# Designing a minibinder for a rhodanese domain-containing protein

A phenylalanine near the start of the target chain is the only aromatic residue in this binding site, where it sits among other nonpolar side chains and many polar or charged ones. The target is a rhodanese domain-containing protein from Pseudomonadota, possibly a single domain of it, and the binder is a 65-residue miniprotein.

Target sequence: MELSFEERVAEAKAQVSAVSPHEASQTRQSNPEVLFIDPRDAESIEKTTGIIPGALNVALSTLSSEEDNALPNELADRTRSIIAACQGGPMGALAAYALKKRGYENVRFMDGGTQAWLEAGFETVR

Starting binder: MYEEFRDYHVKLVRAYLAAGDLKHAAWTIESLRLDAKMFGGTPAQIREVVRELRRELRAKARELQ

Predicted structure:
């Protein structure tokens, strides 16, 4: 039996650390090399919240693929600090866990996603 | 997995509607519409649920006016 969506999200959240929007912002200020990623469909980003400036849009399906196909060059270094942020949190947790399973050592997700980022007063772009 | 992804979003849309939060309800409908294919949703399945949720959104908007 495959896990349900909610069970997969719960598993992901048990395996990867969360950061708040303020913690994510502070992380980028102190470590300019941190990479924000957004696992949503590009049109979903455009039609809803927009994307955190500087974030890389990499579809969750790409991150979860078992194929040895190329991830973007920005993800070549598996020691890089990465924060995954989707609209509300769940896909960000799934993305962070997918990367952790691929051997990425420093992956977190942003709790509350880009919605919480906007509510905290930070900006997005489209 | 589509059915559980769908049910999660349906529940969330309805929670936003009950709270009168039409903006986040609308965004949640769009998230379901555009991301559900990654979880196995077919176009027909997605159209069916989005149509229903959009009707609920419009009805709530009229009520709050």
């Amino acid at each position: 039996m495959e896990l349900s969506f909610e069970e997969r999200v719960a598993e992901a959240k048990a395996q990867v650390s969360a950061v708040s929007p303020h913690e994510a912002s502070q992380t980028r200020q102190s470590n300019p090399e941190v990479l924000f990623i957004d696992p949503r469909d590009a049109e979903s980003i455009e039609k809803t919240t927009g994307i955190i400036p500087g974030a890389l849009n990499v579809a969750l399906s790409t991150l979860s693929s078992e194929e040895d196909n190329a991830l973007p060059n920005e993800l070549a270094d598996r020691t890089r600090s990465i924060i995954a942020a989707c609209q509300g949190g769940p896909m960000g947790a799934l993305a962070a866990y997918a990367l952790k399973k691929r051997g990425y050592e420093n992956v977190r997700f942003m709790d509350g996603g880009t919605q919480a980022w906007l509510e905290a007063g930070f900006e997005t772009v489209r | 997995m589509y059915e559980e992804f769908r049910d999660y979003h349906v529940k969330l849309v309805r929670a936003y509607l009950a709270a009168g939060d039409l903006k986040h309800a609308a965004w949640t409908i769009e998230s379901l519409r555009l991301d559900a294919k990654m979880f196995g949703g077919t176009p027909a399945q997605i159209r069916e649920v989005v149509r229903e949720l959009r009707r609920e959104l419009r009805a709530k908007a009229r009520e709050l006016q």

All structures and effects here are computed, and none is confirmed by experiment. Each mutant makes one substitution in the best design so far and is compared with that design.

## Mutant 1

Problem: What does K37S do in the binder's second helix?

Solution: Predicted binding is reduced. K37 forms a salt bridge with target D41, whereas the short, neutral serine holds no steady contact with the target. The cost may come from losing the positive charge or the long side chain near this acidic residue. Lysine stays.

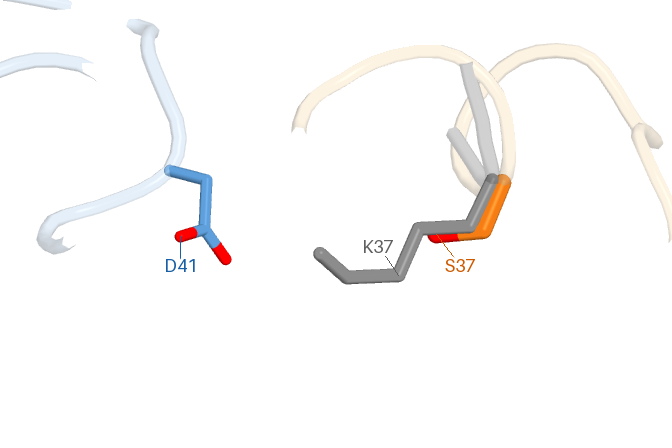
Binder substitution K37S beside target D41, with the old side chain in gray, the new one in orange and the target in blue. Only one of the repeated predictions is pictured each time, with dashes for its possible hydrogen bonds; a bond that most other predictions lack is treated as absent in the text.

## Mutant 2

Problem: How does the binder fare with Y8F in its first helix?

Solution: The mutant comes out behind in the prediction. Both rings rest against target F5, E6 and P90, so the contacts do not explain the difference. The tyrosine hydroxyl may suit the partly polar surroundings near E6, although it has no identified hydrogen bond to the target. Y8 is retained.

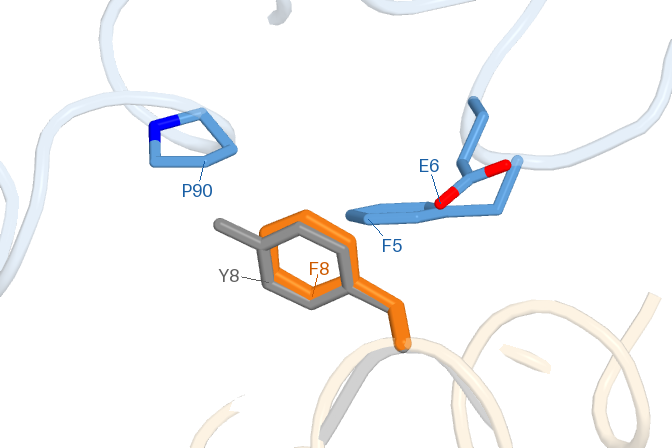
Binder substitution Y8F with target F5, E6 and P90.

## Mutant 3

Problem: I29V trims a carbon from a side chain in the binder's second helix. What follows?

Solution: The mutant is more likely to bind, by the model. Neither isoleucine nor valine has a steady contact with the target, so any benefit is presumably indirect, perhaps through the way the binder's helices fit together. I29V is carried forward.

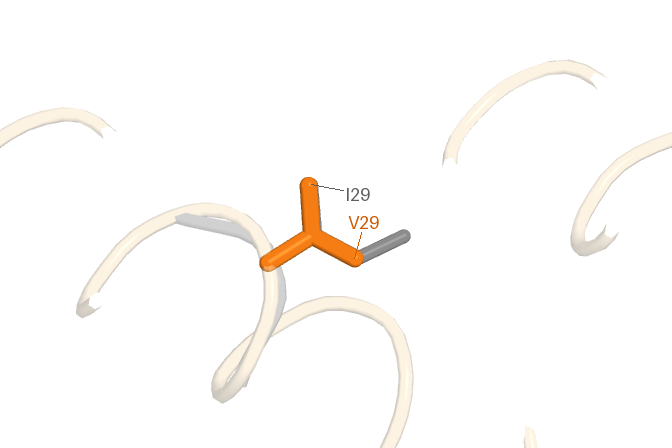
Binder substitution I29V, with no target residue near enough to be drawn.

## Mutant 4

Problem: What is the effect of a larger ring in the binder's first helix, Y8W?

Solution: Predicted binding is reduced. Tryptophan meets the same target residues as tyrosine, F5, E6 and P90, so its extra surface brings no new partner. Since phenylalanine also falls behind, the position seems to favor tyrosine's particular shape and polar tip over aromatic character alone. Y8 stays.

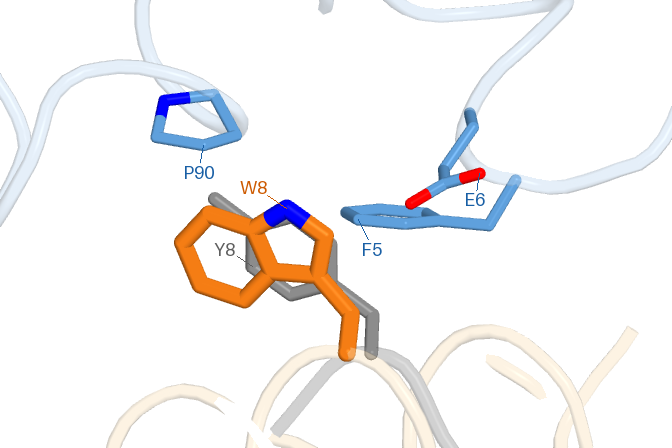
Binder substitution Y8W with target F5, E6 and P90.

## Mutant 5

Problem: How does E4T, early in the binder's first helix, affect the design?

Solution: It comes out ahead in the prediction. Glutamate lies against target S4 and F5. Threonine keeps the contact with S4 and forms a hydrogen bond to the backbone of target F5. A short hydroxyl-bearing side chain plausibly suits the start of this target helix, where backbone groups lack their usual partners. E4T joins the best design so far.

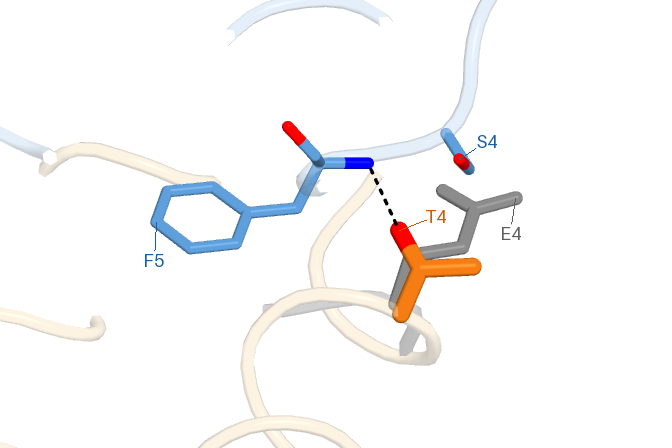
Binder substitution E4T with target S4 and F5.

## Mutant 6

Problem: What happens when M1D changes the binder's first residue?

Solution: The mutant is far less likely to bind, by the model. From the loop at the binder's tip, methionine packs against target F5 and R8, while aspartate only grazes target L3, S4 and R8. A negative charge might seem a good match for arginine, but no salt bridge appears, and the lost nonpolar packing probably matters more. M1 is kept.

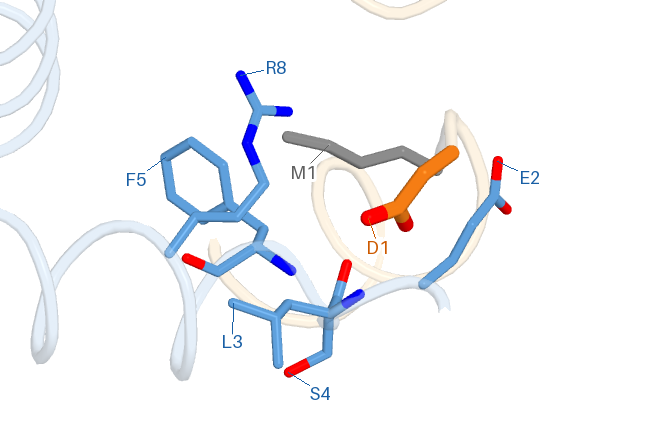
Binder substitution M1D with target E2, L3, S4, F5 and R8.

## Mutant 7

Problem: What does F39L do in the binder's second helix?

Solution: Predicted binding is essentially unchanged. F39 sits against a hydrophobic patch of target F5, L60, M91 and L94, where leucine makes no lasting contact. Binder K37 also loses its salt bridge to target D41, and binder M38 its contact with target M91. The contacts do not explain why these losses cost so little. With no gain, F39 stays.

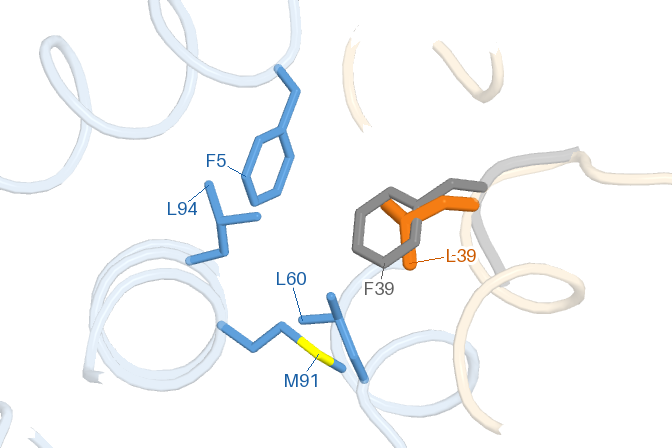
Binder substitution F39L with target F5, L60, M91 and L94.

## Mutant 8

Problem: S31Q lengthens a polar side chain in the binder's second helix. How does the design respond?

Solution: The prediction comes out about level. Serine only brushes target S44, T48 and Q87, whereas glutamine reaches far enough to pack against Q87. Meanwhile binder M38 loses contact with target M91, so the gain and loss may offset each other. S31 remains.

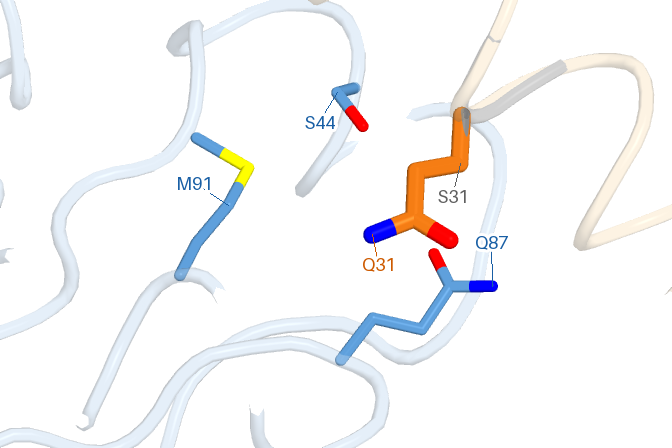
Binder substitution S31Q with target S44, Q87 and M91.

## Mutant 9

Problem: What is the result of L34Y in the binder's second helix?

Solution: Predicted binding is improved. Leucine touches target E43, S44 and K47. Tyrosine keeps these partners and extends to target D41, while binder E30 gains a contact with target K47. A flat ring with a polar edge plausibly covers this charged surface better than a purely nonpolar branch does. L34Y is carried forward.

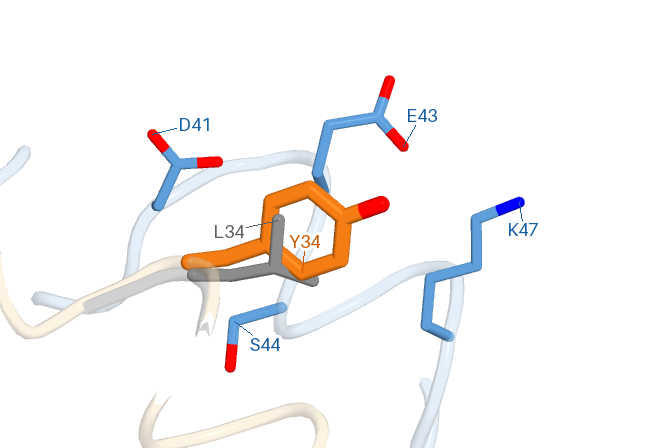
Binder substitution L34Y with target D41, E43, S44 and K47.

## Mutant 10

Problem: How does the binder fare with M38R in its second helix?

Solution: It falls far behind in the prediction. M38 nestles among target R40, D41, A59, L60, S61 and M91. With arginine, the model cannot place the binder with confidence, so no new contacts can be trusted. A bulky positive group probably suits neither the nonpolar L60 and M91 nor the like-charged R40. Methionine stays.

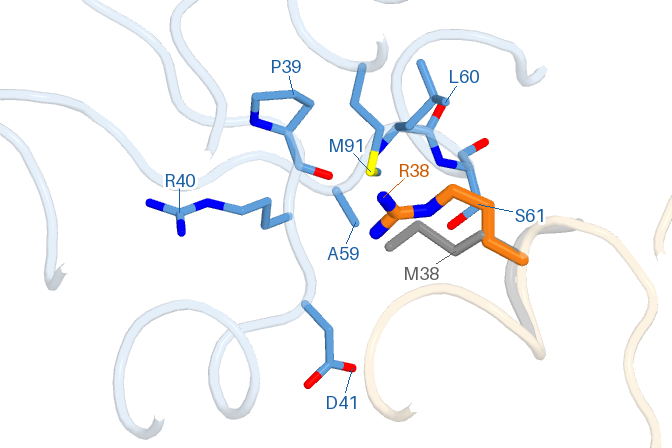
Binder substitution M38R, overlaid on the earlier design's pose, with target P39, R40, D41, A59, L60, S61 and M91.

## Mutant 11

Problem: What does a small amide side chain, Y8N, do in the binder's first helix?

Solution: The mutant is much less likely to bind, by the model, and its position on the target becomes uncertain. Asparagine lacks the ring that tyrosine lays against target F5, E6 and P90, and it is also less suited to a helix. Taken with Y8F and Y8W, this suggests that a ring matters greatly here and that tyrosine is the best fit tried. Y8 is retained.

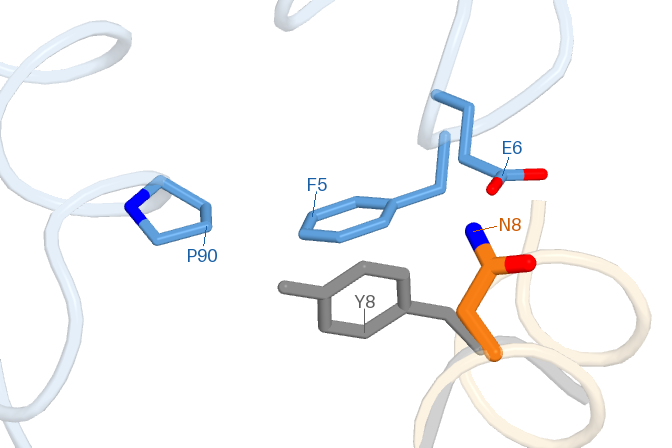
Binder substitution Y8N, overlaid on the earlier design's pose, with target F5, E6 and P90.

## Mutant 12

Problem: K37R exchanges one positive residue for another in the binder's second helix. What is the effect?

Solution: Predicted binding stays about the same. Arginine loses lysine's salt bridge to target D41 and finds no steady partner. The bridge itself therefore seems dispensable, and the cost of K37S more likely reflects general positive charge or the helix-friendly character of a long side chain. K37 stays.

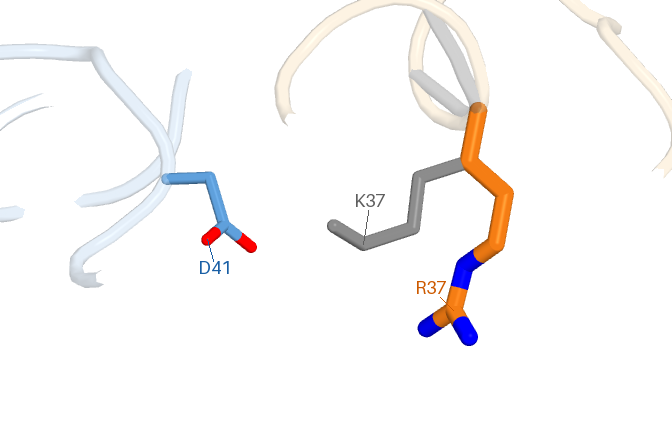
Binder substitution K37R beside target D41.

## Mutant 13

Problem: What follows from W27F in the binder's second helix?

Solution: The mutant comes out behind in the prediction. Tryptophan spans target T48, T49, Q115 and L118. Of these, phenylalanine keeps only Q115, and it makes a backbone hydrogen bond to target Q87.

Other contacts rearrange as well. Binder Y16 and H24 let go of target Q115, and binder E30 leaves target K47. Binder H9 and Y34 now touch target F5 and T48 respectively, and H24 hydrogen-bonds to target E119. These gains apparently cannot replace the broad coverage of the larger ring. W27 is kept.

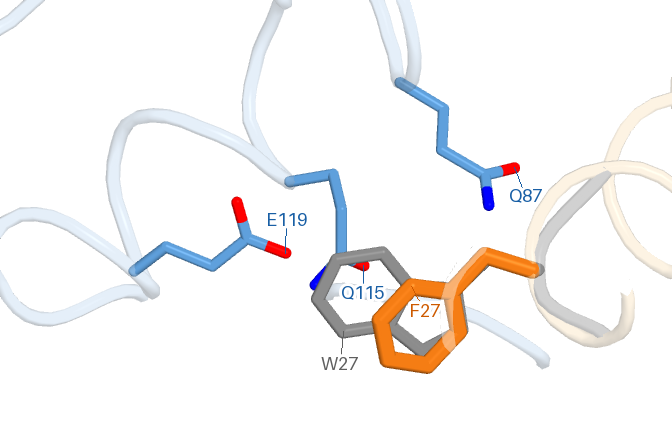
Binder substitution W27F, with the old binder overlaid on the new pose, and target Q87, Q115 and E119.

## Mutant 14

Problem: How does the design respond to M1N at the binder's tip?

Solution: Predicted binding is sharply reduced. Asparagine loses methionine's packing on target F5 and R8 and has no steady contact of its own. Farther away, binder Y16 and H24 lose target Q115, and binder W27 loses target T48. New contacts link binder H9 to target F5, H24 to target E119, and W27 to target Q87.

Neutral asparagine and charged aspartate both fall far behind, which points to the loss of the long nonpolar side chain as the shared cause. M1 stays.

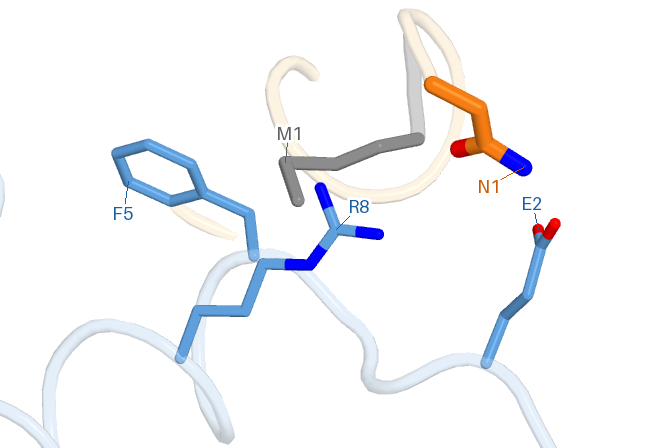
Binder substitution M1N with target E2, F5 and R8.

## Mutant 15

Problem: What does Y16F do in the binder's first helix?

Solution: The mutant is about as likely to bind as before, by the model. Removing the hydroxyl ends a hydrogen bond to target Q115 and leaves the ring without steady target contact. That bond seems to add little, perhaps because water can take its place. Y16 remains.

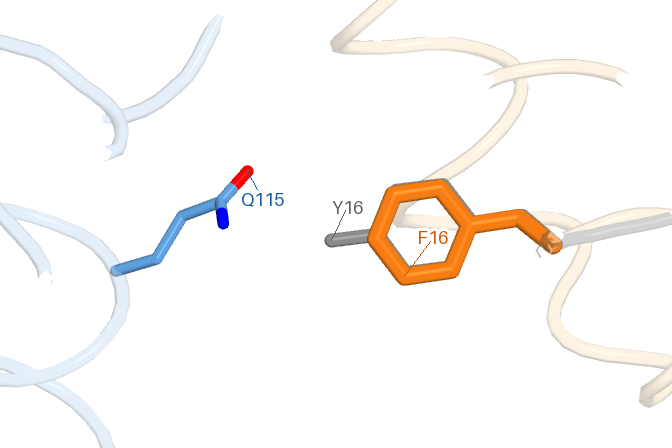
Binder substitution Y16F beside target Q115.

## Mutant 16

Problem: How does Y34H in the binder's second helix compare?

Solution: The two designs come out roughly even in the prediction. Histidine still lies against target D41, E43 and S44 but no longer reaches K47. Both polar rings touch D41, which leucine does not, so that contact may count for more than the one with K47. Y34 is kept.

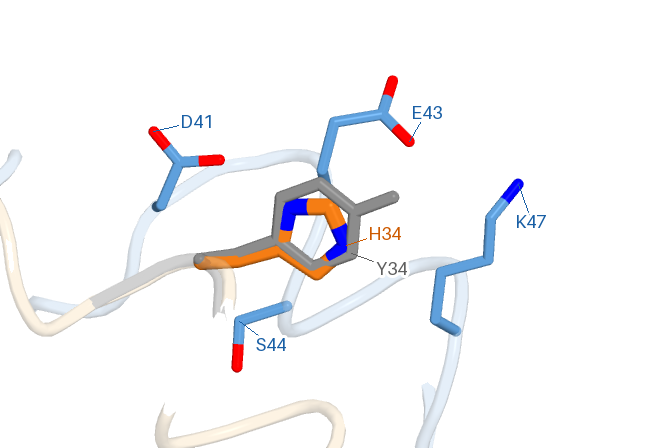
Binder substitution Y34H with target D41, E43, S44 and K47.

## What this target wants from a binder

The best design overall combines E4T, I29V and L34Y. It comes out far ahead of the starting binder in the prediction, with a confidently modelled interface.

Final binder: MYETFRDYHVKLVRAYLAAGDLKHAAWTVESLRYDAKMFGGTPAQIREVVRELRRELRAKARELQ

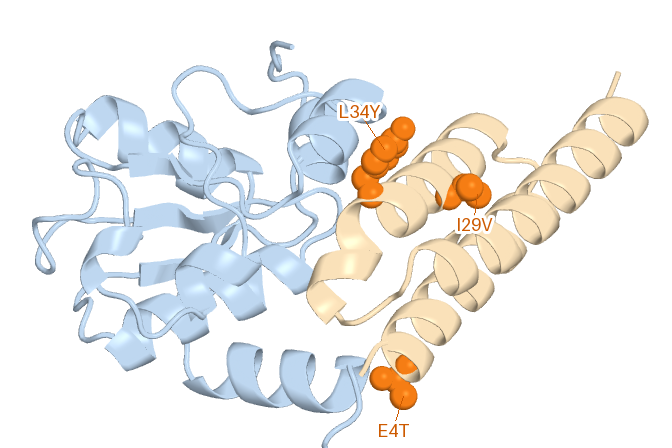
The whole final complex, with the target in pale blue, the binder in pale orange and the side chains that differ from the start as orange spheres.

Around target F5, the predictions favor methionine at binder position 1, tyrosine at position 8 and threonine at position 4 for its hydrogen bond to the target backbone. Along the binder's second helix, they favor tryptophan at 27 to span target T48 to L118, a polar ring such as tyrosine or histidine at 34, and methionine at 38 against target L60 and M91.

Position 37 does better in the model with a long positive residue than with serine, and valine is preferred to isoleucine at 29 despite making no steady target contact. Positions 16, 31 and 39 tolerate the substitutions tried. Binder D35 hydrogen-bonds to target S44 and the backbone of D41, but its importance is untested.

The predictions argue most strongly against short polar residues at binder positions 1 and 8 and against arginine at 38. They also disfavor other rings at 8 and a smaller ring at 27.